The binder covered a face of the bacterial small ribosomal subunit protein bS16 built from strands, neighboring loops and a helical edge. Tyrosines and aliphatic side chains gave this surface a nonpolar center, bordered by arginines and lysine. The binder, a 65-residue miniprotein, laid two helices across it.

Target sequence: MAVKIRLKRMGSKRNPFYRIVVADSRSPRDGRSIEQIGTYNPVVNPVEVKIDEEKALDWMSKGAKPSDTVRNLFSNEGIMKKFHEQKNSK

Starting binder: SEEEVDEMEERAVLRLMSLAKEAAQIPSPEARERRFQYLVERFFEELDIIDRLRAEARRRAAAAQ

Here is the predicted structure of the unmutated complex.
Amino acid sequence: MAVKIRLKRMGSKRNPFYRIVVADSRSPRDGRSIEQIGTYNPVVNPVEVKIDEEKALDWMSKGAKPSDTVRNLFSNEGIMKKFHEQKNSK
Amino acid sequence: SEEEVDEMEERAVLRLMSLAKEAAQIPSPEARERRFQYLVERFFEELDIIDRLRAEARRRAAAAQ
């Protein structure tokens, strides 16, 4: 049973706003996510991104898999680097 | 299916993210802003398509019940 971290749109097509959510990959898409860990607005420059880094690292340490898009966001924020560093420590 | 539409939306966001990073390297502030606004408008067009597909997928799921 895989837990995934993915984007879920909260806004409209002309005012899109995304939540970064943790969800069970087997649950219905219209069902509840397990937890929201951030927000992302991709249509402003510079982009607005807010990520609860501690929750993101914790969920990934438990095996949660970020989507390609979320992984790119985490990488841009330095979270993937910190995740790698944490896996190397005891 | 709605899962396929959700994947399409995530790929569209990733595409915008990647192209915006490239646009940020344009030296001229005016050209940089014009490129970004163009990329955002293309993204809105993709979302319009995605929203129509999502509505259709939901109608088909409801009709199948």

All structures here were modeled, and every effect on binding is a prediction, not a measurement. Each design added mutations to the current lead, initially the starting binder, and was compared with it.

## Design 1: E10H/E41N

Binder Glu10, in helix 1, hydrogen-bonded to target Ser67 and the Leu7 backbone, while Glu41, in helix 2, paired with target Arg14. With E10H/E41N, the interface was predicted to bind worse. His10 kept only target Thr69 and Asn41 had no steady partner, suggesting that one or both carboxylates mattered.

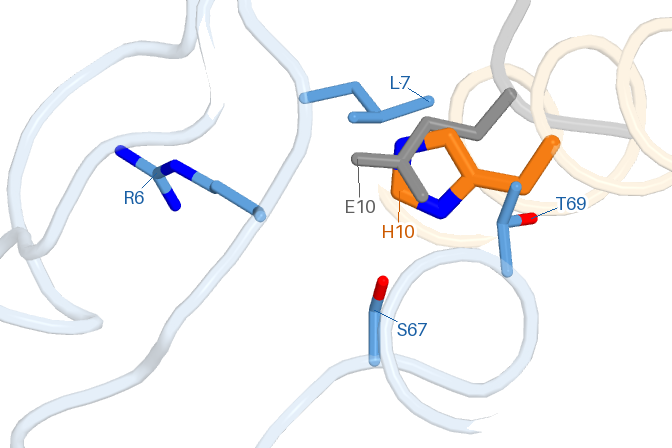
E10H with target Arg6, Leu7, Ser67 and Thr69; close-ups show old side chains gray, new ones orange and target residues blue. In every panel, a dashed line is a polar contact in that particular model; only those that persist from model to model count as bonds in the text.

## Design 2: E3D/F36L

Binder Glu3 had no steady contact, whereas Phe36, in helix 2, lay against target Val43, Val44 and Asn45. E3D/F36L did essentially nothing to predicted binding, and the lead stayed. The smaller Leu36 reached only Asn45, a loss apparently tolerated here.

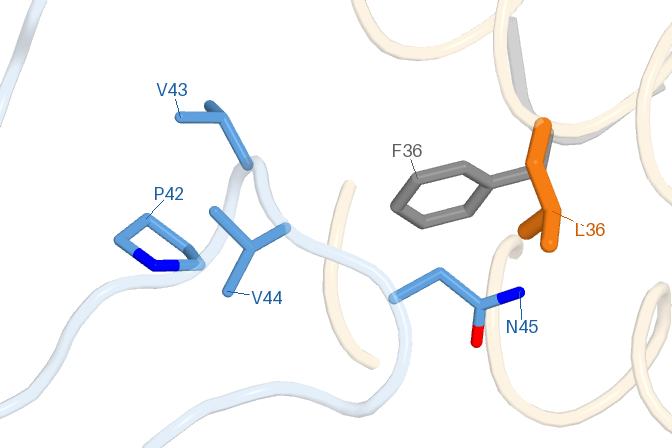
F36L with target Pro42, Val43, Val44 and Asn45.

## Design 3: F43I/D51E

In helix 2, binder Phe43 rested on target Tyr18 and Val43, and Asp51 paired with target Arg9. For F43I/D51E, predicted binding was lower. Glu51 preserved its salt bridge, but Ile43 lost the ring's contacts and binder Glu9 lost its bridge to Arg9. Isoleucine probably could not span the gap.

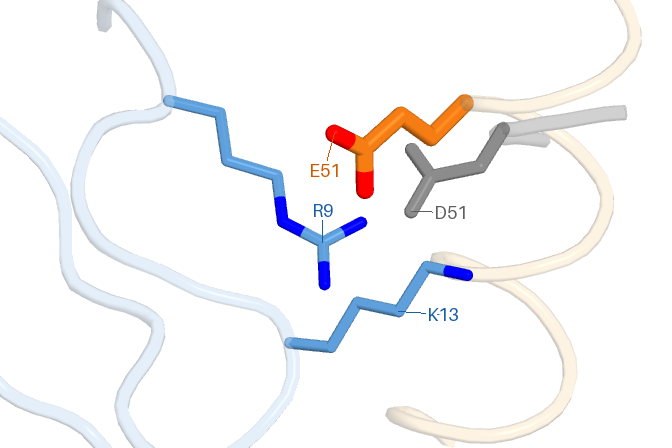
D51E with target Arg9 and Lys13.

## Design 4: F44L/D48Q

Binder Phe44 sat against the target's Arg14 and Pro16, and Asp48 formed a salt bridge with target Lys13. The result was improved predicted binding, making F44L/D48Q the current lead. Leu44 kept the same partners, Gln48 released Lys13, and binder Glu33 gained a hydrogen bond to target Asn45. Leucine may have fitted this loop better, though neither mutation was tested alone.

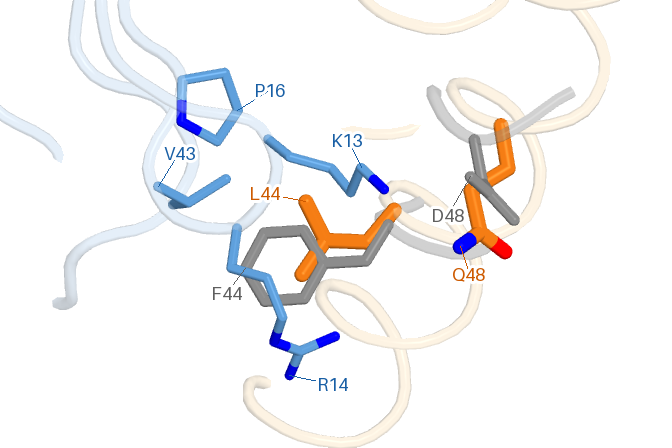
F44L/D48Q with target Lys13, Arg14, Pro16 and Val43.

## Design 5: E33T/L44Y

Binder Glu33 hydrogen-bonded to target Asn45, and Leu44 touched target Arg14 and Pro16. Carrying E33T/L44Y, the binder was predicted to bind worse than the current lead. Thr33 lost its partner, Tyr44 retained only Pro16, and binder Glu41 parted from Arg14. The bulky ring may have disturbed that loop.

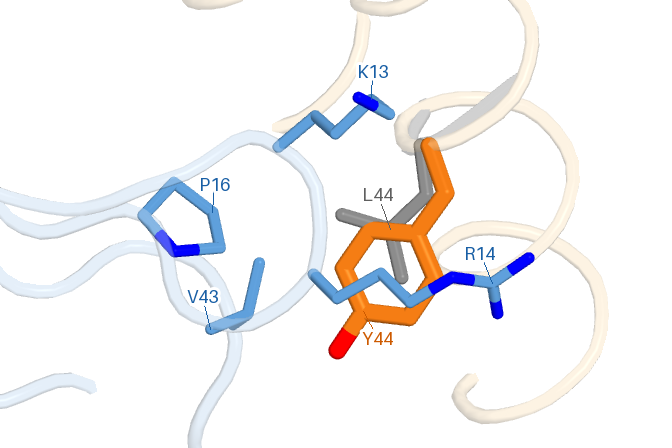
L44Y with target Lys13, Arg14, Pro16 and Val43.

## Design 6: E4I/Q48D

Neither Glu4 nor Gln48 of the binder touched the target steadily. E4I/Q48D seemed to help modeled binding and became the current lead, with Leu44 retained. Asp48 restored the salt bridge to target Lys13, and binder Arg11 paired with target Asp68. Ile4 made no contact, so charge pairing was a plausible but unproven explanation.

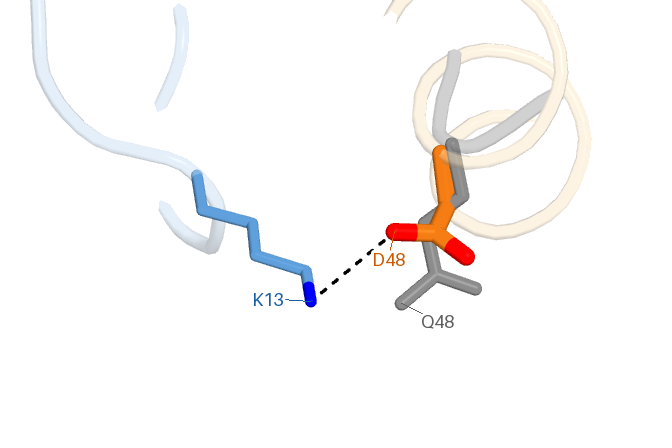
Q48D with target Lys13.

## Design 7: V5P/A31E

Binder Val5, early in helix 1, and Ala31, early in helix 2, had no steady target partners. With V5P/A31E, the interface was predicted to bind better, and both mutations joined the lead. Neither new residue touched the target, so contacts did not explain the gain. Proline and glutamate can both suit the start of a helix, perhaps an influence here.

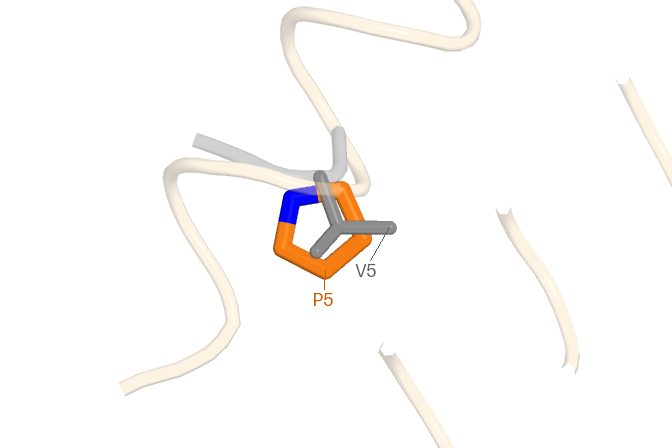
V5P, with no target residue close enough to draw.

## Design 8: L44Y/D48E

Binder Leu44 lay against target Arg14 and Pro16, and Asp48 paired with target Lys13. L44Y/D48E reduced predicted binding. Tyr44 added contact with Lys13 and a hydrogen bond to the Arg14 backbone, but Glu48 merely leaned on Lys13. The added contacts apparently did not offset the lost salt bridge or extra bulk.

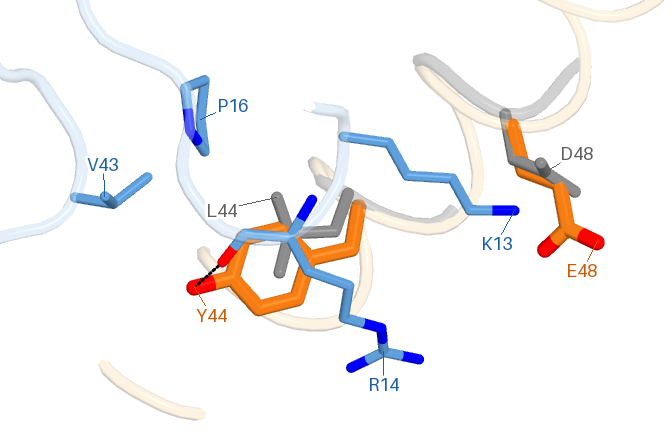
L44Y/D48E with target Lys13, Arg14, Pro16 and Val43.

## Design 9: E10H/V13W

In the current lead, binder Glu10 paired with target Arg29 and hydrogen-bonded along target Ser67, Asp68 and Thr69. Binder Val13 nestled against target Tyr18 and Thr69. For E10H/V13W, predicted binding was far lower. His10 lost the polar network. Trp13 reached more of the target, but binder Met17 lost Thr69 and Asn72 there, suggesting that the large ring crowded the center.

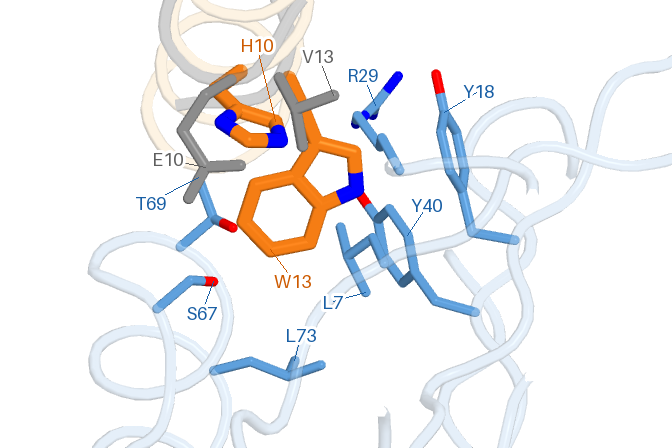
E10H/V13W with target Leu7, Tyr18, Arg29, Tyr40, Ser67, Thr69 and Leu73.

## Design 10: E9K/F36H

Binder Glu9, in helix 1, paired with target Arg9 and hydrogen-bonded to target Tyr18, while Phe36 covered the target's Val43 loop. E9K/F36H gave much poorer predicted binding. His36 found backbone hydrogen bonds in that loop, but Lys9 had no steady contact. Placing a positive charge near Arg9 was probably costly.

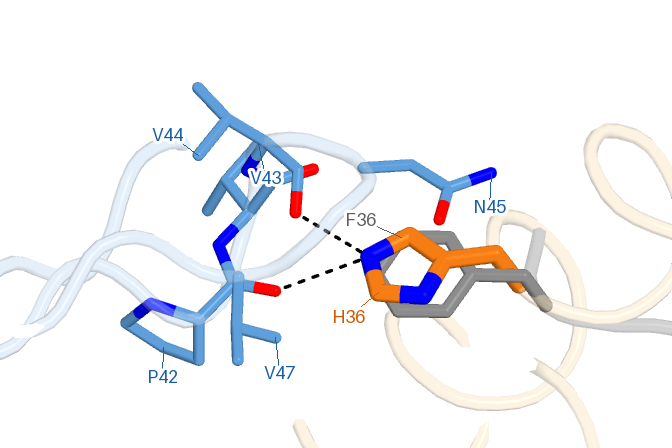
F36H with target Pro42, Val43, Val44, Asn45 and Val47.

## Design 11: V13R/M17R

Binder Val13 touched target Tyr18 and Thr69, and Met17, a helical turn away, lay among target Tyr40, Thr69, Asn72 and Leu73. Carrying V13R/M17R, the binder was predicted to bind far worse than the current lead. It could not be placed reliably on the target, probably because long, charged side chains suited this largely nonpolar patch poorly.

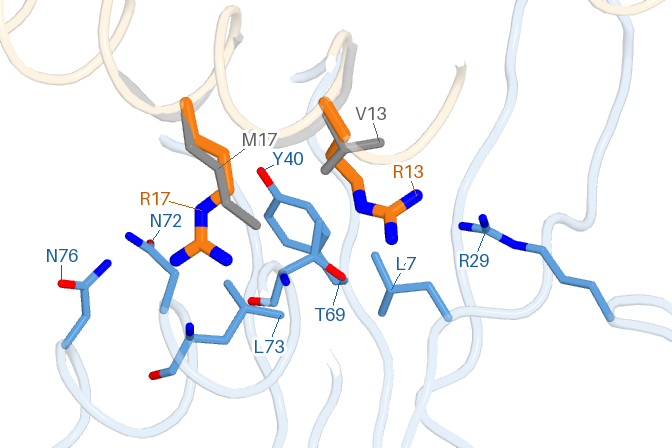
V13R/M17R laid onto the earlier design's pose, with target Leu7, Arg29, Tyr40, Thr69, Asn72, Leu73 and Asn76.

## Design 12: D6G/L47D

Binder Asp6 rested against target Arg29, and Leu47, in helix 2, against target Arg9 and Pro16. D6G/L47D seemed to hurt modeled binding badly. Asp47 gained a salt bridge to Arg9 but lost the packing, Gly6 only grazed Arg29, and binder Phe43 left target Tyr18 and Val43. The charge pair apparently could not replace nonpolar contact, and glycine may have loosened helix 1.

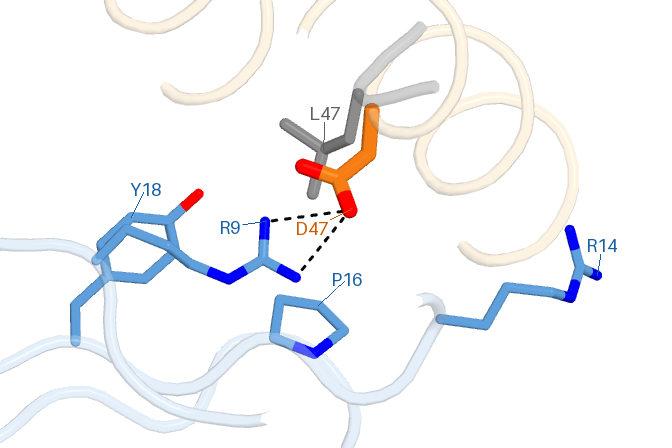
L47D with target Arg9, Arg14, Pro16 and Tyr18.

## Design 13: R11H/V13S

Binder Arg11 had no steady partner in this lead, while Val13 contacted target Tyr18 and Thr69. With R11H/V13S, the interface was predicted to bind worse. His11 remained unengaged and Ser13 scarcely reached valine's partners, so a small, polar side chain likely underfilled this spot.

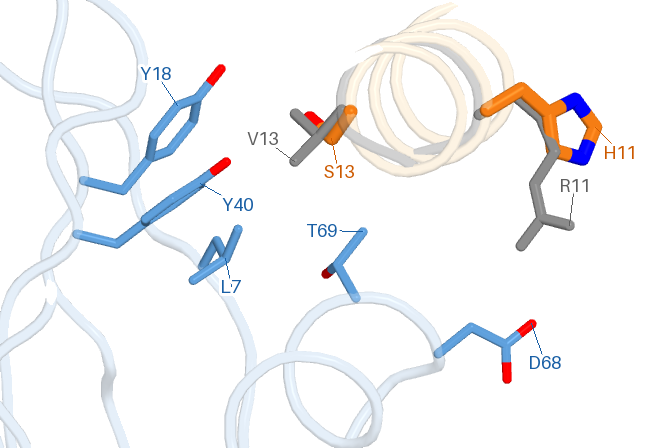
R11H/V13S with target Leu7, Tyr18, Tyr40, Asp68 and Thr69.

## Design 14: E33Q/F36L

Binder Glu33 hydrogen-bonded to target Asn45, and Phe36 spanned target Val43, Val44 and Asn45. E33Q/F36L reduced predicted binding. Gln33 kept the bond, while Leu36 again lost the valines. Since F36L was tolerated in design 2, the cost may have come from removing the charge at 33 or from the changed background.

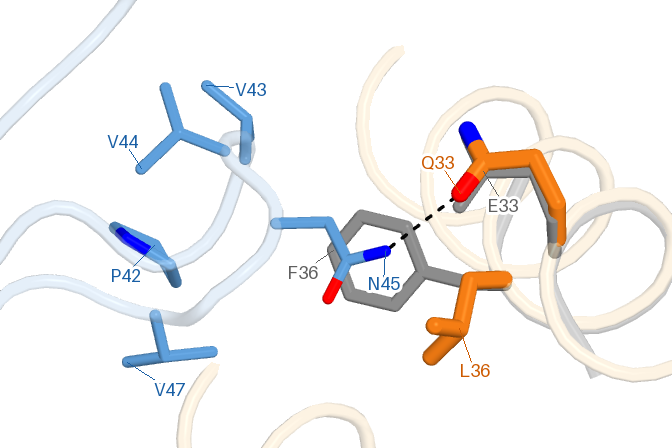
E33Q/F36L with target Pro42, Val43, Val44, Asn45 and Val47.

## Design 15: E9S/M17H

Binder Glu9 engaged target Arg9 and Tyr18, and Met17 lay among target Tyr40, Thr69, Asn72 and Leu73. For E9S/M17H, predicted binding was much lower. Ser9 lost the salt bridge and only brushed Tyr18. His17 hydrogen-bonded to target Tyr40 and Asn76 but left Thr69 and Asn72, probably a poor trade for methionine's flexible packing.

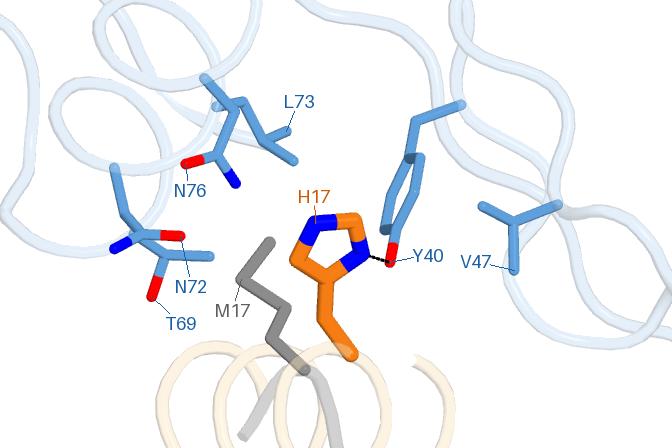
M17H with target Tyr40, Val47, Thr69, Asn72, Leu73 and Asn76.

## Design 16: L44K/D48E

Binder Leu44 touched target Arg14 and Pro16, beside the pair between binder Asp48 and target Lys13. L44K/D48E gave poorer predicted binding. Lys44 hydrogen-bonded to the Arg14 backbone but left Pro16, and Glu48 again formed no salt bridge. Extra positive charge probably suited this basic loop poorly.

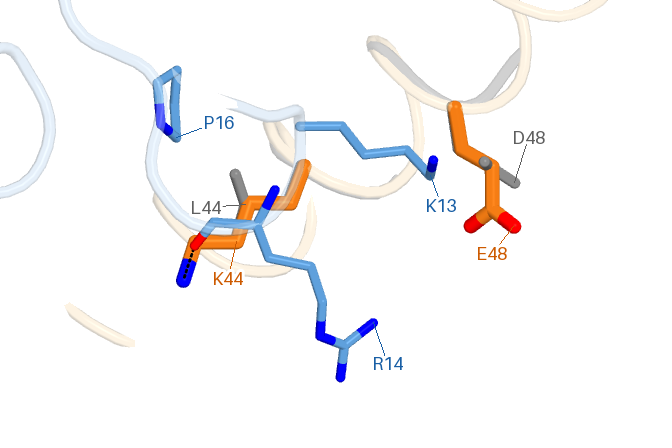
L44K/D48E with target Lys13, Arg14 and Pro16.

## Design 17: F36W/L47V

Binder Phe36 covered target Val43, Val44 and Asn45, and Leu47 met target Arg9 and Pro16. Carrying F36W/L47V, the binder was predicted to bind far worse than the current lead. Trp36 kept the same partners, but Val47 lost Pro16 and hardly reached Arg9, while binder Glu10 parted from target Arg29. Valine may have been too short.

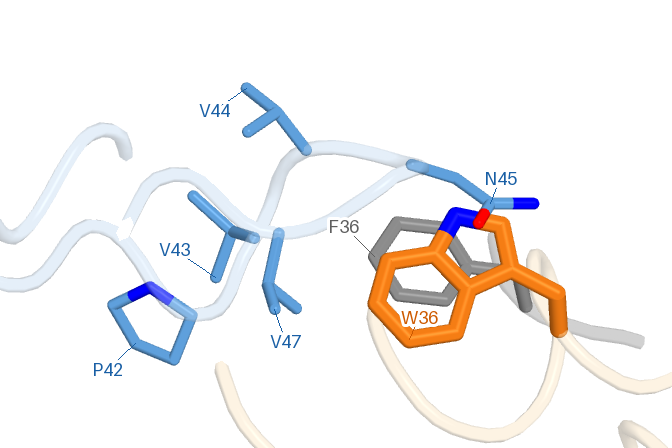
F36W with target Pro42, Val43, Val44, Asn45 and Val47.

## Design 18: V13A/L47V

Binder Val13 rested on target Tyr18 and Thr69, and Leu47 on target Arg9 and Pro16. V13A/L47V seemed to hurt modeled binding severely. Ala13 kept none of that packing, making only a backbone hydrogen bond to target Tyr40. Val47 again fell short, and binder Glu10 again lost target Arg29. Shrinking both side chains probably left gaps.

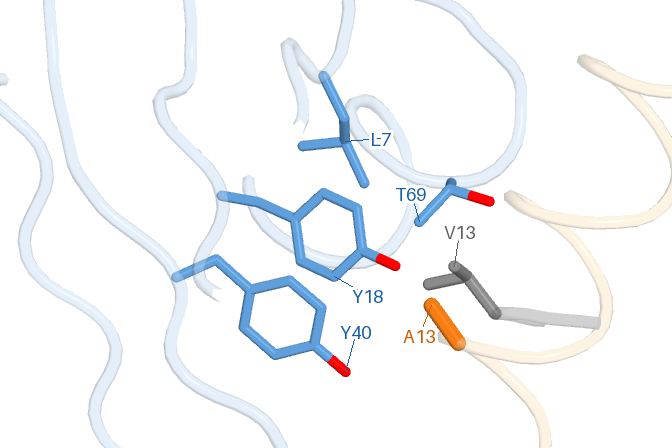
V13A with target Leu7, Tyr18, Tyr40 and Thr69.

## What the target wants

The best design was design 7, carrying E4I, V5P, A31E and F44L, with Asp48 restored. It had a confidently modeled interface and was predicted to bind far better than the starting binder.

Final binder: SEEIPDEMEERAVLRLMSLAKEAAQIPSPEERERRFQYLVERFLEELDIIDRLRAEARRRAAAAQ

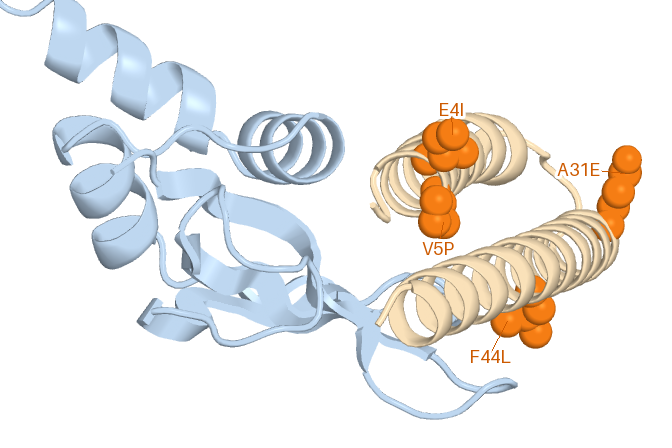
The final complex, with the target pale blue, the binder pale orange and side chains that differ from the start as orange spheres.

Because mutations came in pairs, individual preferences remained inferences. The predictions favored a well-fitted nonpolar center on the binder: Val13 against target Tyr18 and Thr69, Met17 against Tyr40 and Leu73, Phe43 against Tyr18 and Val43, and Leu44 and Leu47 against Pro16. Binder Phe36 covered the target's valine loop, though leucine was tolerated once.

Around that center, the predictions favored acidic binder residues facing basic target ones: Glu9 and Asp51 with Arg9, Glu10 with Arg29 and the Ser67–Thr69 segment, Glu41 with Arg14, and Asp48 with Lys13. They disfavored designs that shrank, greatly enlarged or charged the central side chains, replaced Glu9 or Glu10, or put lysine beside the basic border. Extra contacts or hydrogen bonds were not enough when the existing packing and charge pairs suffered.